The target is a translation factor from Thermococcus sp.

Target sequence: MGLLRRIFGGKRGGLEPGRPTGQIEVLEQCEGGKNHLRVRVLDGLVYPGYRVSKKGRMPIRRLMMKGREVDFAVEGDIVDVILDGELDAKAGDTLKVYIV

Starting nanobody, numbered sequentially along the chain: QVQLQESGGGLEQPGGSLRLSCATSGVIISGIPIGWYRQAPGKQRELVATFLGRTITGYADFVEGRFTISRDNAKNTVYLQMNGLRPEDTAVYYCHALVRGSDSVDATNYWGQGTQVTVSS

Computed backbone of the complex, before any changes:
């Protein structure tokens, strides 16, 4: 169990829901059903189970860096975000990330 | 060699105030997750307040507006202003930073040695 999971604990990890934890810039919407974005983290923290906000809040299933699954992403990271569903995004979009 | 050193703990009365300091070296703190955790005897270490990045902060629910995290990047120091102290705030308070190495997808958790805060009952 990762440290950040204990810190932010799924449903009620001690942080107020509804506030952004991070901000990302979409570099590319990758092939494969619109559920895979390549992004740069601009600020804050991105973590699996957090949600990317555009027209709704789409849960993140997992994060990949350099072909490996990672536990989180922070400012300056370029990361592949695998979503639990489809999200239409374009290169240059700036999106916020939330716990819920 | 990242180093974190806490100071500012002590004994206080209920309703009192303390300011904790975390002096850092070997790391640029302005854009990384860095903040405060606490551990009371017999309990798991828990978040108190943290920067998540350059501008974004997070607070645990139990803080209830009583504590404020701040940072002085020029002094490489993170602070926790603690007001309205209660006996249940008694714990060792730790500074924590999450730092990713330049050549790795992995990150390292760095912890200070802790500073004791005791609030009399």
């Amino acid at each position: 169990m990762g440290l950040l999971r204990r810190i932010f604990g799924g449903k009620r990890g001690g942080l107020e829901p509804g506030r952004p934890t991070g901000q990302i810039e979409v570099l590319e919407q990758c092939e494969g059903g619109k559920n895979h974005l390549r992004v740069r983290v601009l600020d804050g923290l991105v973590y699996p189970g957090y949600r990317v906000s555009k027209k709704g809040r789409m849960p993140i299933r997992r994060l990949m860096m350099k072909g490996r699954e990672v536990d989180f992403a922070v400012e300056g990271d370029i990361v592949d975000v695998i979503l639990d569903g489809e999200l239409d995004a374009k290169a240059g979009d700036t999106l916020k990330v939330y716990i819920v | 060699q990242v180093q974190l050193q806490e100071s500012g703990g002590g004994l206080e009365q209920p309703g009192g105030s303390l300011r904790l300091s975390c002096a850092t070296s070997g790391v640029i703190i302005s854009g990384i997750p860095i903040g405060w955790y606490r551990q009371a005897p017999g309990k798991q270490r828990e978040l108190v307040a943290t920067f998540l990045g350059r501008t974004i902060t997070g607070y645990a629910d139990f803080v209830e507006g009583r504590f404020t995290i701040s940072r002085d990047n020029a002094k490489n120091t993170v602070y926790l202003q603690m007001n309205g102290l209660r006996p249940e705030d008694t714990a060792v308070y730790y500074c924590h930073a999450l730092v990713r190495g330049s050549d790795s997808v992995d990150a390292t958790n760095y912890w200070g040695q802790g500073t004791q805060v005791t609030v009399s009952s």

All structures and binding outcomes described here are computed predictions, not measurements.

## Step 1: Gly53Glu and Thr55Ile

Both replacements fall in the binder's CDR2. Gly53 grazes target Asp43 and Gly44, while Thr55 hydrogen-bonds to Asp43 through its backbone and side chain.

With Gly53Glu and Thr55Ile in place, the binder is predicted to badly underperform the starting sequence, which remains the working design. No reliable binding pose emerges. Glutamate may crowd or repel Asp43, and isoleucine lacks threonine's hydroxyl, so either could be responsible.

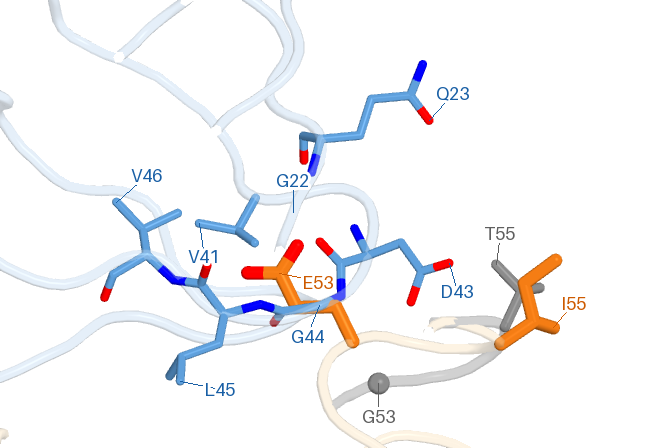
Gly53Glu and Thr55Ile laid onto the earlier pose near target Asp43 and Gly44, with old side chains gray, new ones orange and target residues blue. Only one of the repeated predictions is pictured each time, with dashes for its possible hydrogen bonds; the description keeps to bonds found in a majority of the models.

## Step 2: Arg54Gln and Ile56Val

In CDR2, binder Arg54 forms a salt bridge with target Glu75 and hydrogen-bonds to Leu42 and Asp43. Binder Ile56 rests against target Thr21, Gly22 and Asp43.

In this variant, predicted recognition of the target is poorer than in the working design. Gln54 makes backbone hydrogen bonds to Asp43 and Glu75, and Val56 touches target Gly44 in place of Gly22. The shorter valine may cover this strand less well, but its effect cannot be separated from glutamine's.

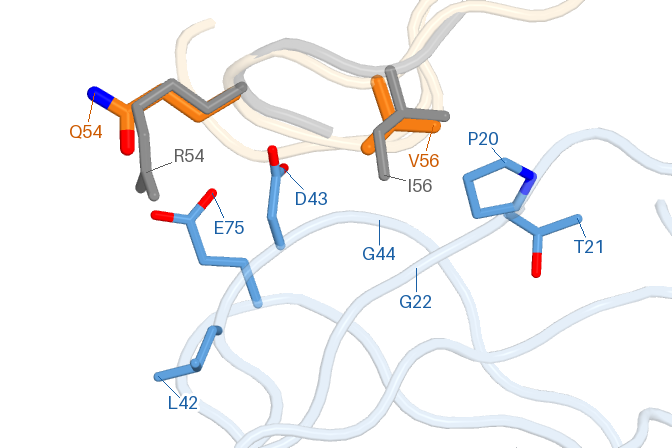
Arg54Gln and Ile56Val beside target Thr21, Gly22, Asp43 and Glu75.

## Step 3: Val105Leu and Asn109Glu

In the binder's CDR3, Val105 lies against target Met65, Arg68 and Val70, and Asn109 meets Leu3 of a target helix.

These replacements seem favorable to modelled binding, and both enter the working design. Leu105 keeps the same partners, while Glu109 only brushes Leu3. Elsewhere, binder Leu52 reaches target Gly44, and binder Tyr59 gains a backbone hydrogen bond with target Glu16. The benefit may come from a small resettling of the interface, since the local contacts do not explain it.

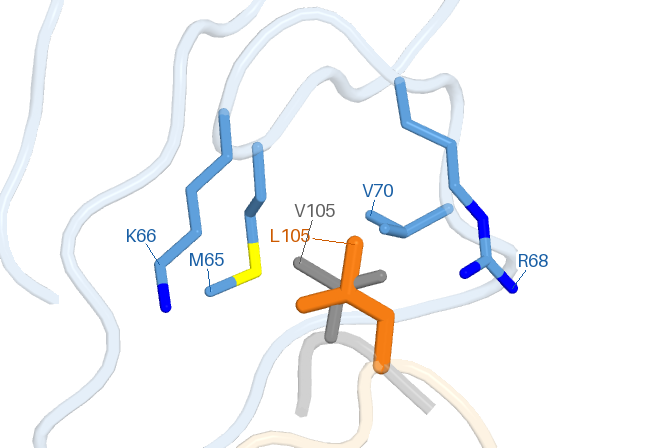
Val105Leu among target Met65, Arg68 and Val70.

## Step 4: Thr55Asp and Leu105Pro

Binder Thr55 hydrogen-bonds to target Asp43, and binder Leu105 covers the target loop bearing Met65, Arg68 and Val70.

Should the binder carry Thr55Asp and Leu105Pro, its affinity is expected to fall, so neither is kept. Asp55 retains the backbone hydrogen bond but puts a negative charge beside Asp43, and Pro105 holds only Arg68. Charge repulsion and a constrained CDR3 backbone are both plausible costs.

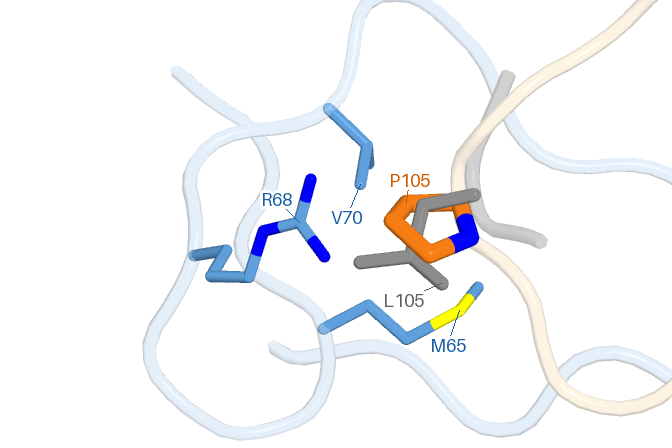
Leu105Pro with target Met65, Arg68 and Val70.

## Step 5: Ile56Met and Arg100Gly

Binder Ile56 sits on target Thr21, Gly22, Asp43 and Gly44. In CDR3, Arg100 pairs with target Asp77, leans on target Phe72 and hydrogen-bonds to its backbone.

Given these replacements, the variant is expected to fall short of the working design. Met56 extends to target Pro20 and Lys96, whereas Gly100 makes no lasting contact. Losing arginine's salt bridge and loosening the loop may outweigh methionine's longer reach.

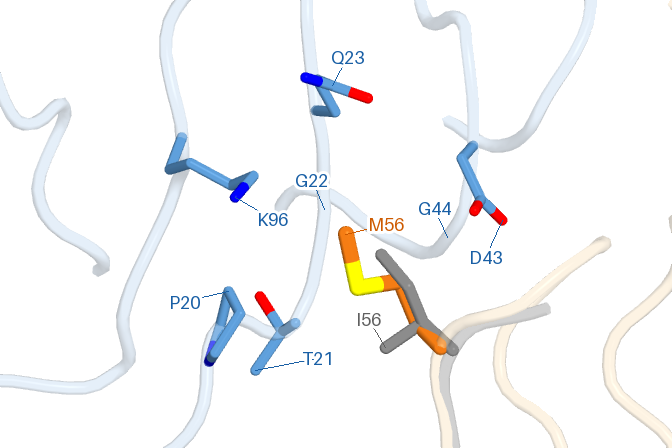
Ile56Met near target Pro20, Thr21, Asp43 and Lys96.

## Step 6: Ile56Met and Asp106Glu

The same replacement of binder Ile56 now comes with Asp106Glu in CDR3, where Asp106 forms a salt bridge with target Arg68.

I'd call this pair about neutral for predicted binding, and the working design stays unchanged. Met56 again reaches target Pro20 and Lys96, while Glu106 has no stable partner. Unless the effects cancel, both are tolerated, which points toward Arg100Gly as the likelier liability in step 5.

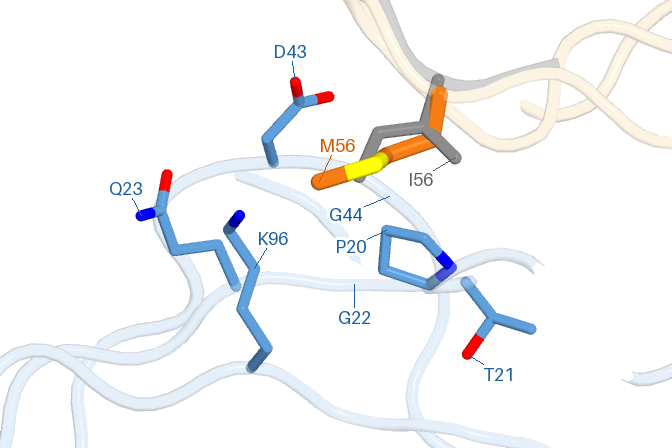
Ile56Met with target Pro20, Gly22, Gly44 and Lys96.

## Step 7: Leu98Tyr and Asp106Tyr

In the binder's CDR3, Leu98 touches the hydrophobic target residues Leu4 and Phe72, and Asp106 pairs with target Arg68.

With both tyrosines in place, the binder is predicted to underperform the working design by a wide margin. Tyr98 keeps leucine's partners, Tyr106 trades the salt bridge for contact with target Asp71, and binder Leu105 leaves target Met65. The bulky rings may push CDR3 out of position.

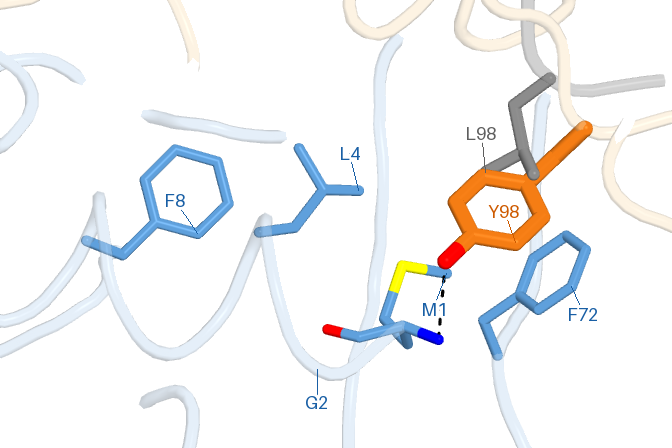
Leu98Tyr beside target Leu4, Phe8 and Phe72.

## Step 8: Leu52Ser and Gly58Val

Binder Leu52, in CDR2, nestles among target Phe8, Leu15, Thr21, Gly44 and Leu45. Binder Gly58 just skims Leu15.

In this variant, computed recognition is far poorer than in the working design. Ser52 is left with a hydrogen bond to the Thr21 backbone, while Val58 presses against Phe8 and Leu15. A small polar residue probably leaves this largely hydrophobic patch underfilled, though the added valine may also disturb the fit.

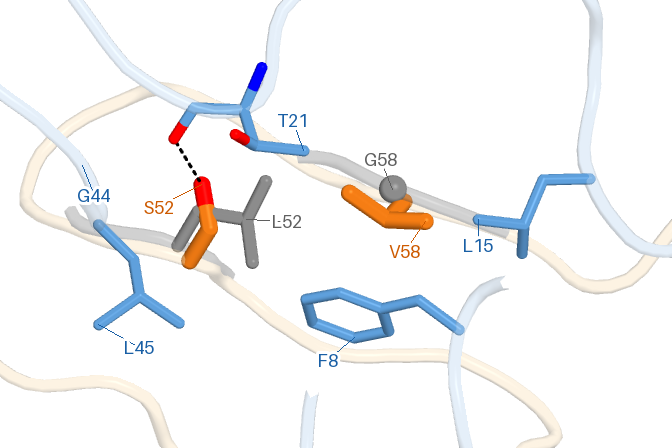
Leu52Ser and Gly58Val among target Phe8, Leu15, Thr21 and Leu45.

## Step 9: Tyr59Met and Leu98Ile

Binder Tyr59, in CDR2, shares a backbone hydrogen bond with target Glu16. Binder Leu98 contacts target Leu4 and Phe72.

Placed in the working design, the pair seems unfavorable to predicted binding and is set aside. Met59 loses the hydrogen bond and makes only glancing contact, while Ile98 adds target Phe8. Tyrosine's ring may help position its backbone, or isoleucine's branching may fit less comfortably despite the added contact.

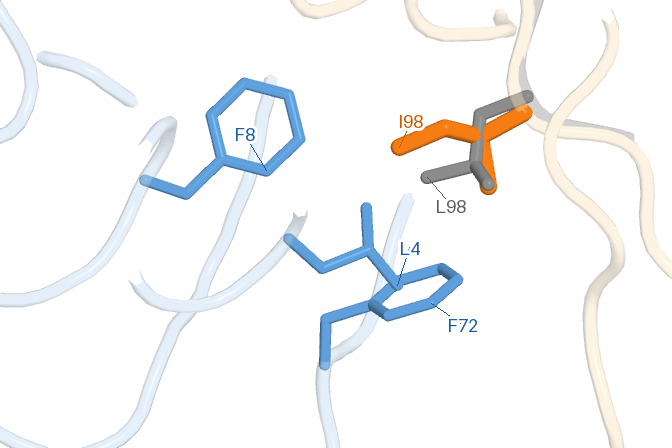
Leu98Ile facing target Leu4, Phe8 and Phe72.

## Step 10: Arg54Trp and Glu109Val

Binder Arg54 pairs with target Glu75 and makes a backbone hydrogen bond to target Asp43. Binder Glu109 lightly touches target Leu3.

Should the binder carry both replacements, its predicted affinity will fall steeply, so neither goes forward. Trp54 keeps the Asp43 bond and lies against Glu75, hydrogen-bonding to it, while Val109 has no consistent contact. These contacts hardly explain so large a drop, although the rigid indole may be awkward to accommodate.

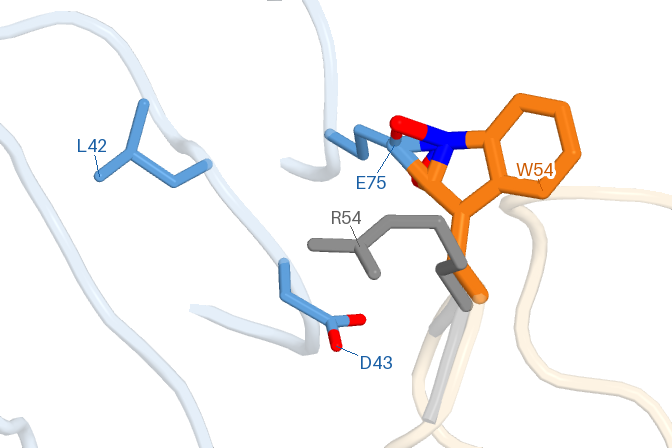
Arg54Trp near target Leu42, Asp43 and Glu75.

## Step 11: Gly53Leu and Gly58Glu

Both CDR2 glycines make only faint contact, Gly53 with target Asp43 and Gly44, and Gly58 with target Leu15.

Given these replacements, the variant is expected to fall far short of the working design. It cannot be placed on the target with confidence. Glycine permits close approach and unusual backbone angles, so even a lightly touching one may occupy a site with no room for a side chain.

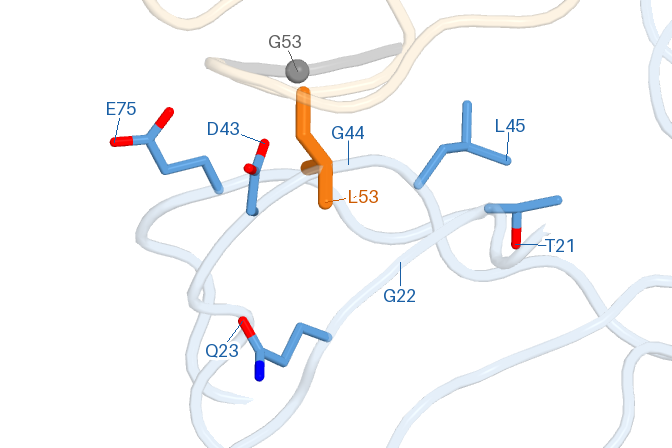
Gly53Leu laid onto the earlier pose near target Asp43, Gly44 and Leu45.

## Step 12: Leu98Ile and Ala107Pro

The binder's Leu98 and Ala107, both in CDR3, rest on target Phe72, and Leu98 also meets target Leu4.

I'd call this pair a heavy loss for predicted binding relative to the working design. Ile98 and Pro107 keep the same partners, so the contacts offer little explanation. Because Leu98Ile also appears in the milder setback of step 9, proline's restriction of the backbone is a reasonable suspect.

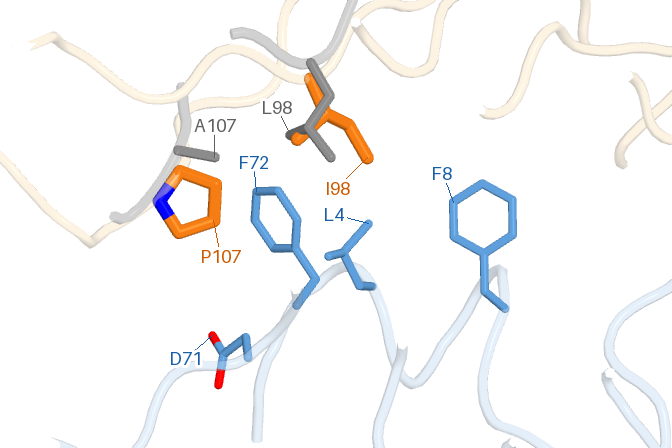
Leu98Ile and Ala107Pro with target Leu4 and Phe72.

## Step 13: Leu52Tyr and Tyr59Pro

Binder Leu52 fills the patch around target Phe8, Leu15 and Leu45, and binder Tyr59 hydrogen-bonds to the backbone of target Glu16.

With Leu52Tyr and Tyr59Pro in place, the binder is predicted to do far worse than the working design. No dependable complex results. Tyrosine may be too large for the patch, and proline, which lacks an amide hydrogen, may disrupt the backbone pairing.

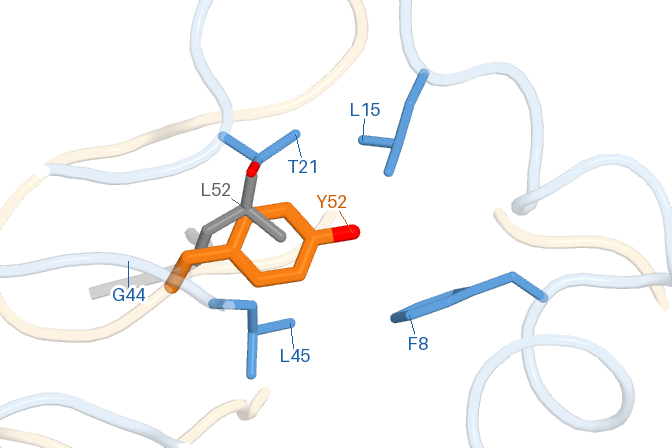
Leu52Tyr with target Phe8, Leu15, Thr21 and Leu45.

## Step 14: Arg54Ser and Leu105Ala

Binder Arg54 holds the salt bridge to target Glu75, and binder Leu105 lies across target Met65, Arg68 and Val70.

In this variant, predicted recognition improves, and it becomes the working design. Ser54 hydrogen-bonds to Glu75 through its side chain, and to target Asp43 and Glu75 through its backbone. Ala105 only grazes Arg68 and Val70. Elsewhere, binder Tyr37 gains target Leu3, and binder Arg100 comes off target Phe72. Compact hydrogen bonding may stand in for the salt bridge, but neither replacement can be credited alone.

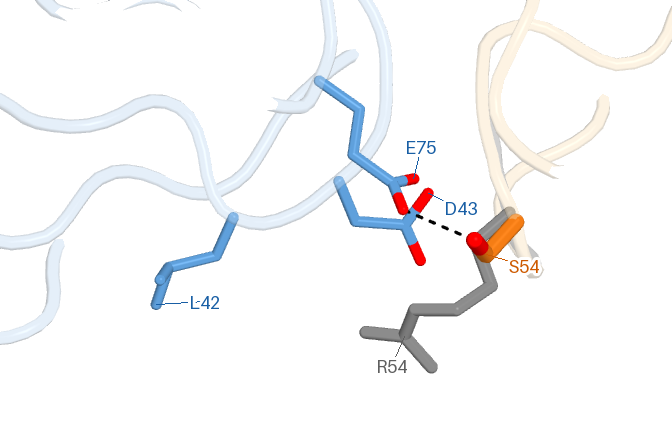
Arg54Ser beside target Leu42, Asp43 and Glu75.

## Step 15: Gly53Asn and Arg100Ile

Binder Gly53 now skims target Asp43, Gly44 and Glu75, and binder Arg100 pairs with target Asp77.

Placed in the working design, these replacements seem strongly unfavorable to modelled binding and are dropped. The pose is too uncertain to assign contacts. As with the other replacements of Gly53, crowding is plausible, and isoleucine cannot supply the salt bridge.

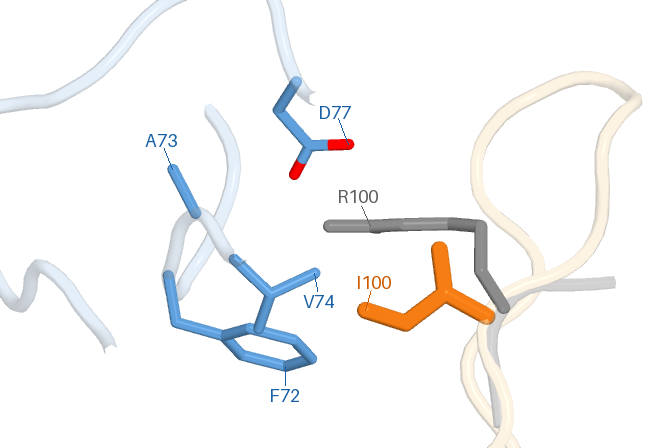
Arg100Ile laid onto the earlier pose near target Phe72 and Asp77.

## Step 16: Leu52Val and Ala107Gly

Binder Leu52 contacts target Phe8, Leu15, Thr21, Gly44 and Leu45, while the methyl group of binder Ala107 sits by target Phe72.

Should the binder carry both smaller residues, its affinity is expected to fall sharply below the working design's. Val52 scarcely reaches its patch, and Gly107 only brushes Phe72. The binder's framework also loses contact with target Arg6 and Leu15. Looser hydrophobic packing at either site is a likely cause.

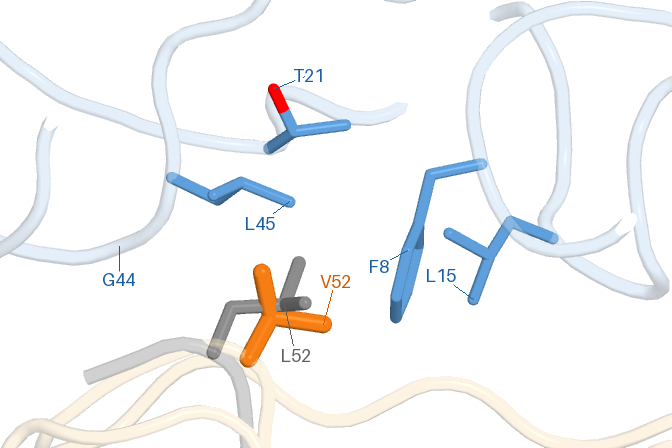
Leu52Val among target Phe8, Leu15, Thr21 and Leu45.

## What this target wants

The best design comes from step 14 and is predicted to bind far better than the start. It differs by Arg54Ser, Val105Ala (by way of leucine) and Asn109Glu.

Final sequence: QVQLQESGGGLEQPGGSLRLSCATSGVIISGIPIGWYRQAPGKQRELVATFLGSTITGYADFVEGRFTISRDNAKNTVYLQMNGLRPEDTAVYYCHALVRGSDSADATEYWGQGTQVTVSS

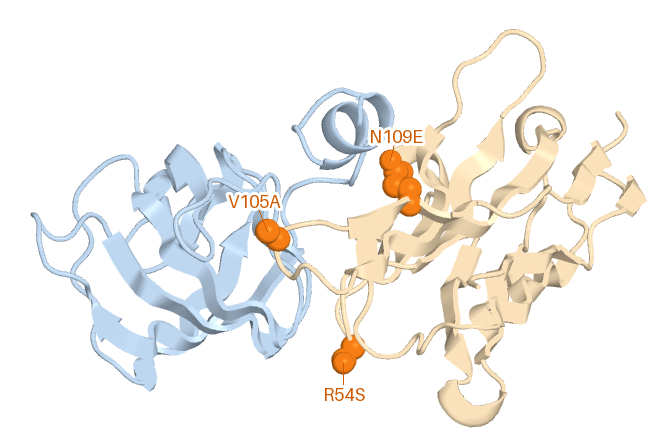
The final complex, with the target pale blue, the binder pale orange and the side chains of Arg54Ser, Val105Ala and Asn109Glu as orange spheres.

Because replacements come in pairs, preferences at single positions are inferences. In CDR2, the predictions favor a medium-sized hydrophobic Leu52 against target Phe8, Leu15 and Leu45, followed by an unobstructed Gly53. Small hydroxyl-bearing Ser54 and Thr55 suit the acidic target residues Asp43 and Glu75. Binder Ile56 covers target Thr21 and Gly22, with methionine apparently tolerated, and binder Tyr59 pairs with the backbone of target Glu16.

In CDR3, they favor aliphatic Leu98 and Ala107 against target Phe72, and a positive Arg100 opposite target Asp77. Binder position 105 needs little bulk, and glutamate is accepted at 109. Framework residues Tyr37, Leu47 and Trp111 provide hydrophobic cover for the target helix at Leu3 and Ile7.

The predictions disfavor variants that add side chains at binder positions 53 or 58, resize Leu52, remove Arg100, put large rings at 54 or 98, or introduce proline at 59, 105 or 107. They also argue against an acidic residue at binder position 55, next to target Asp43.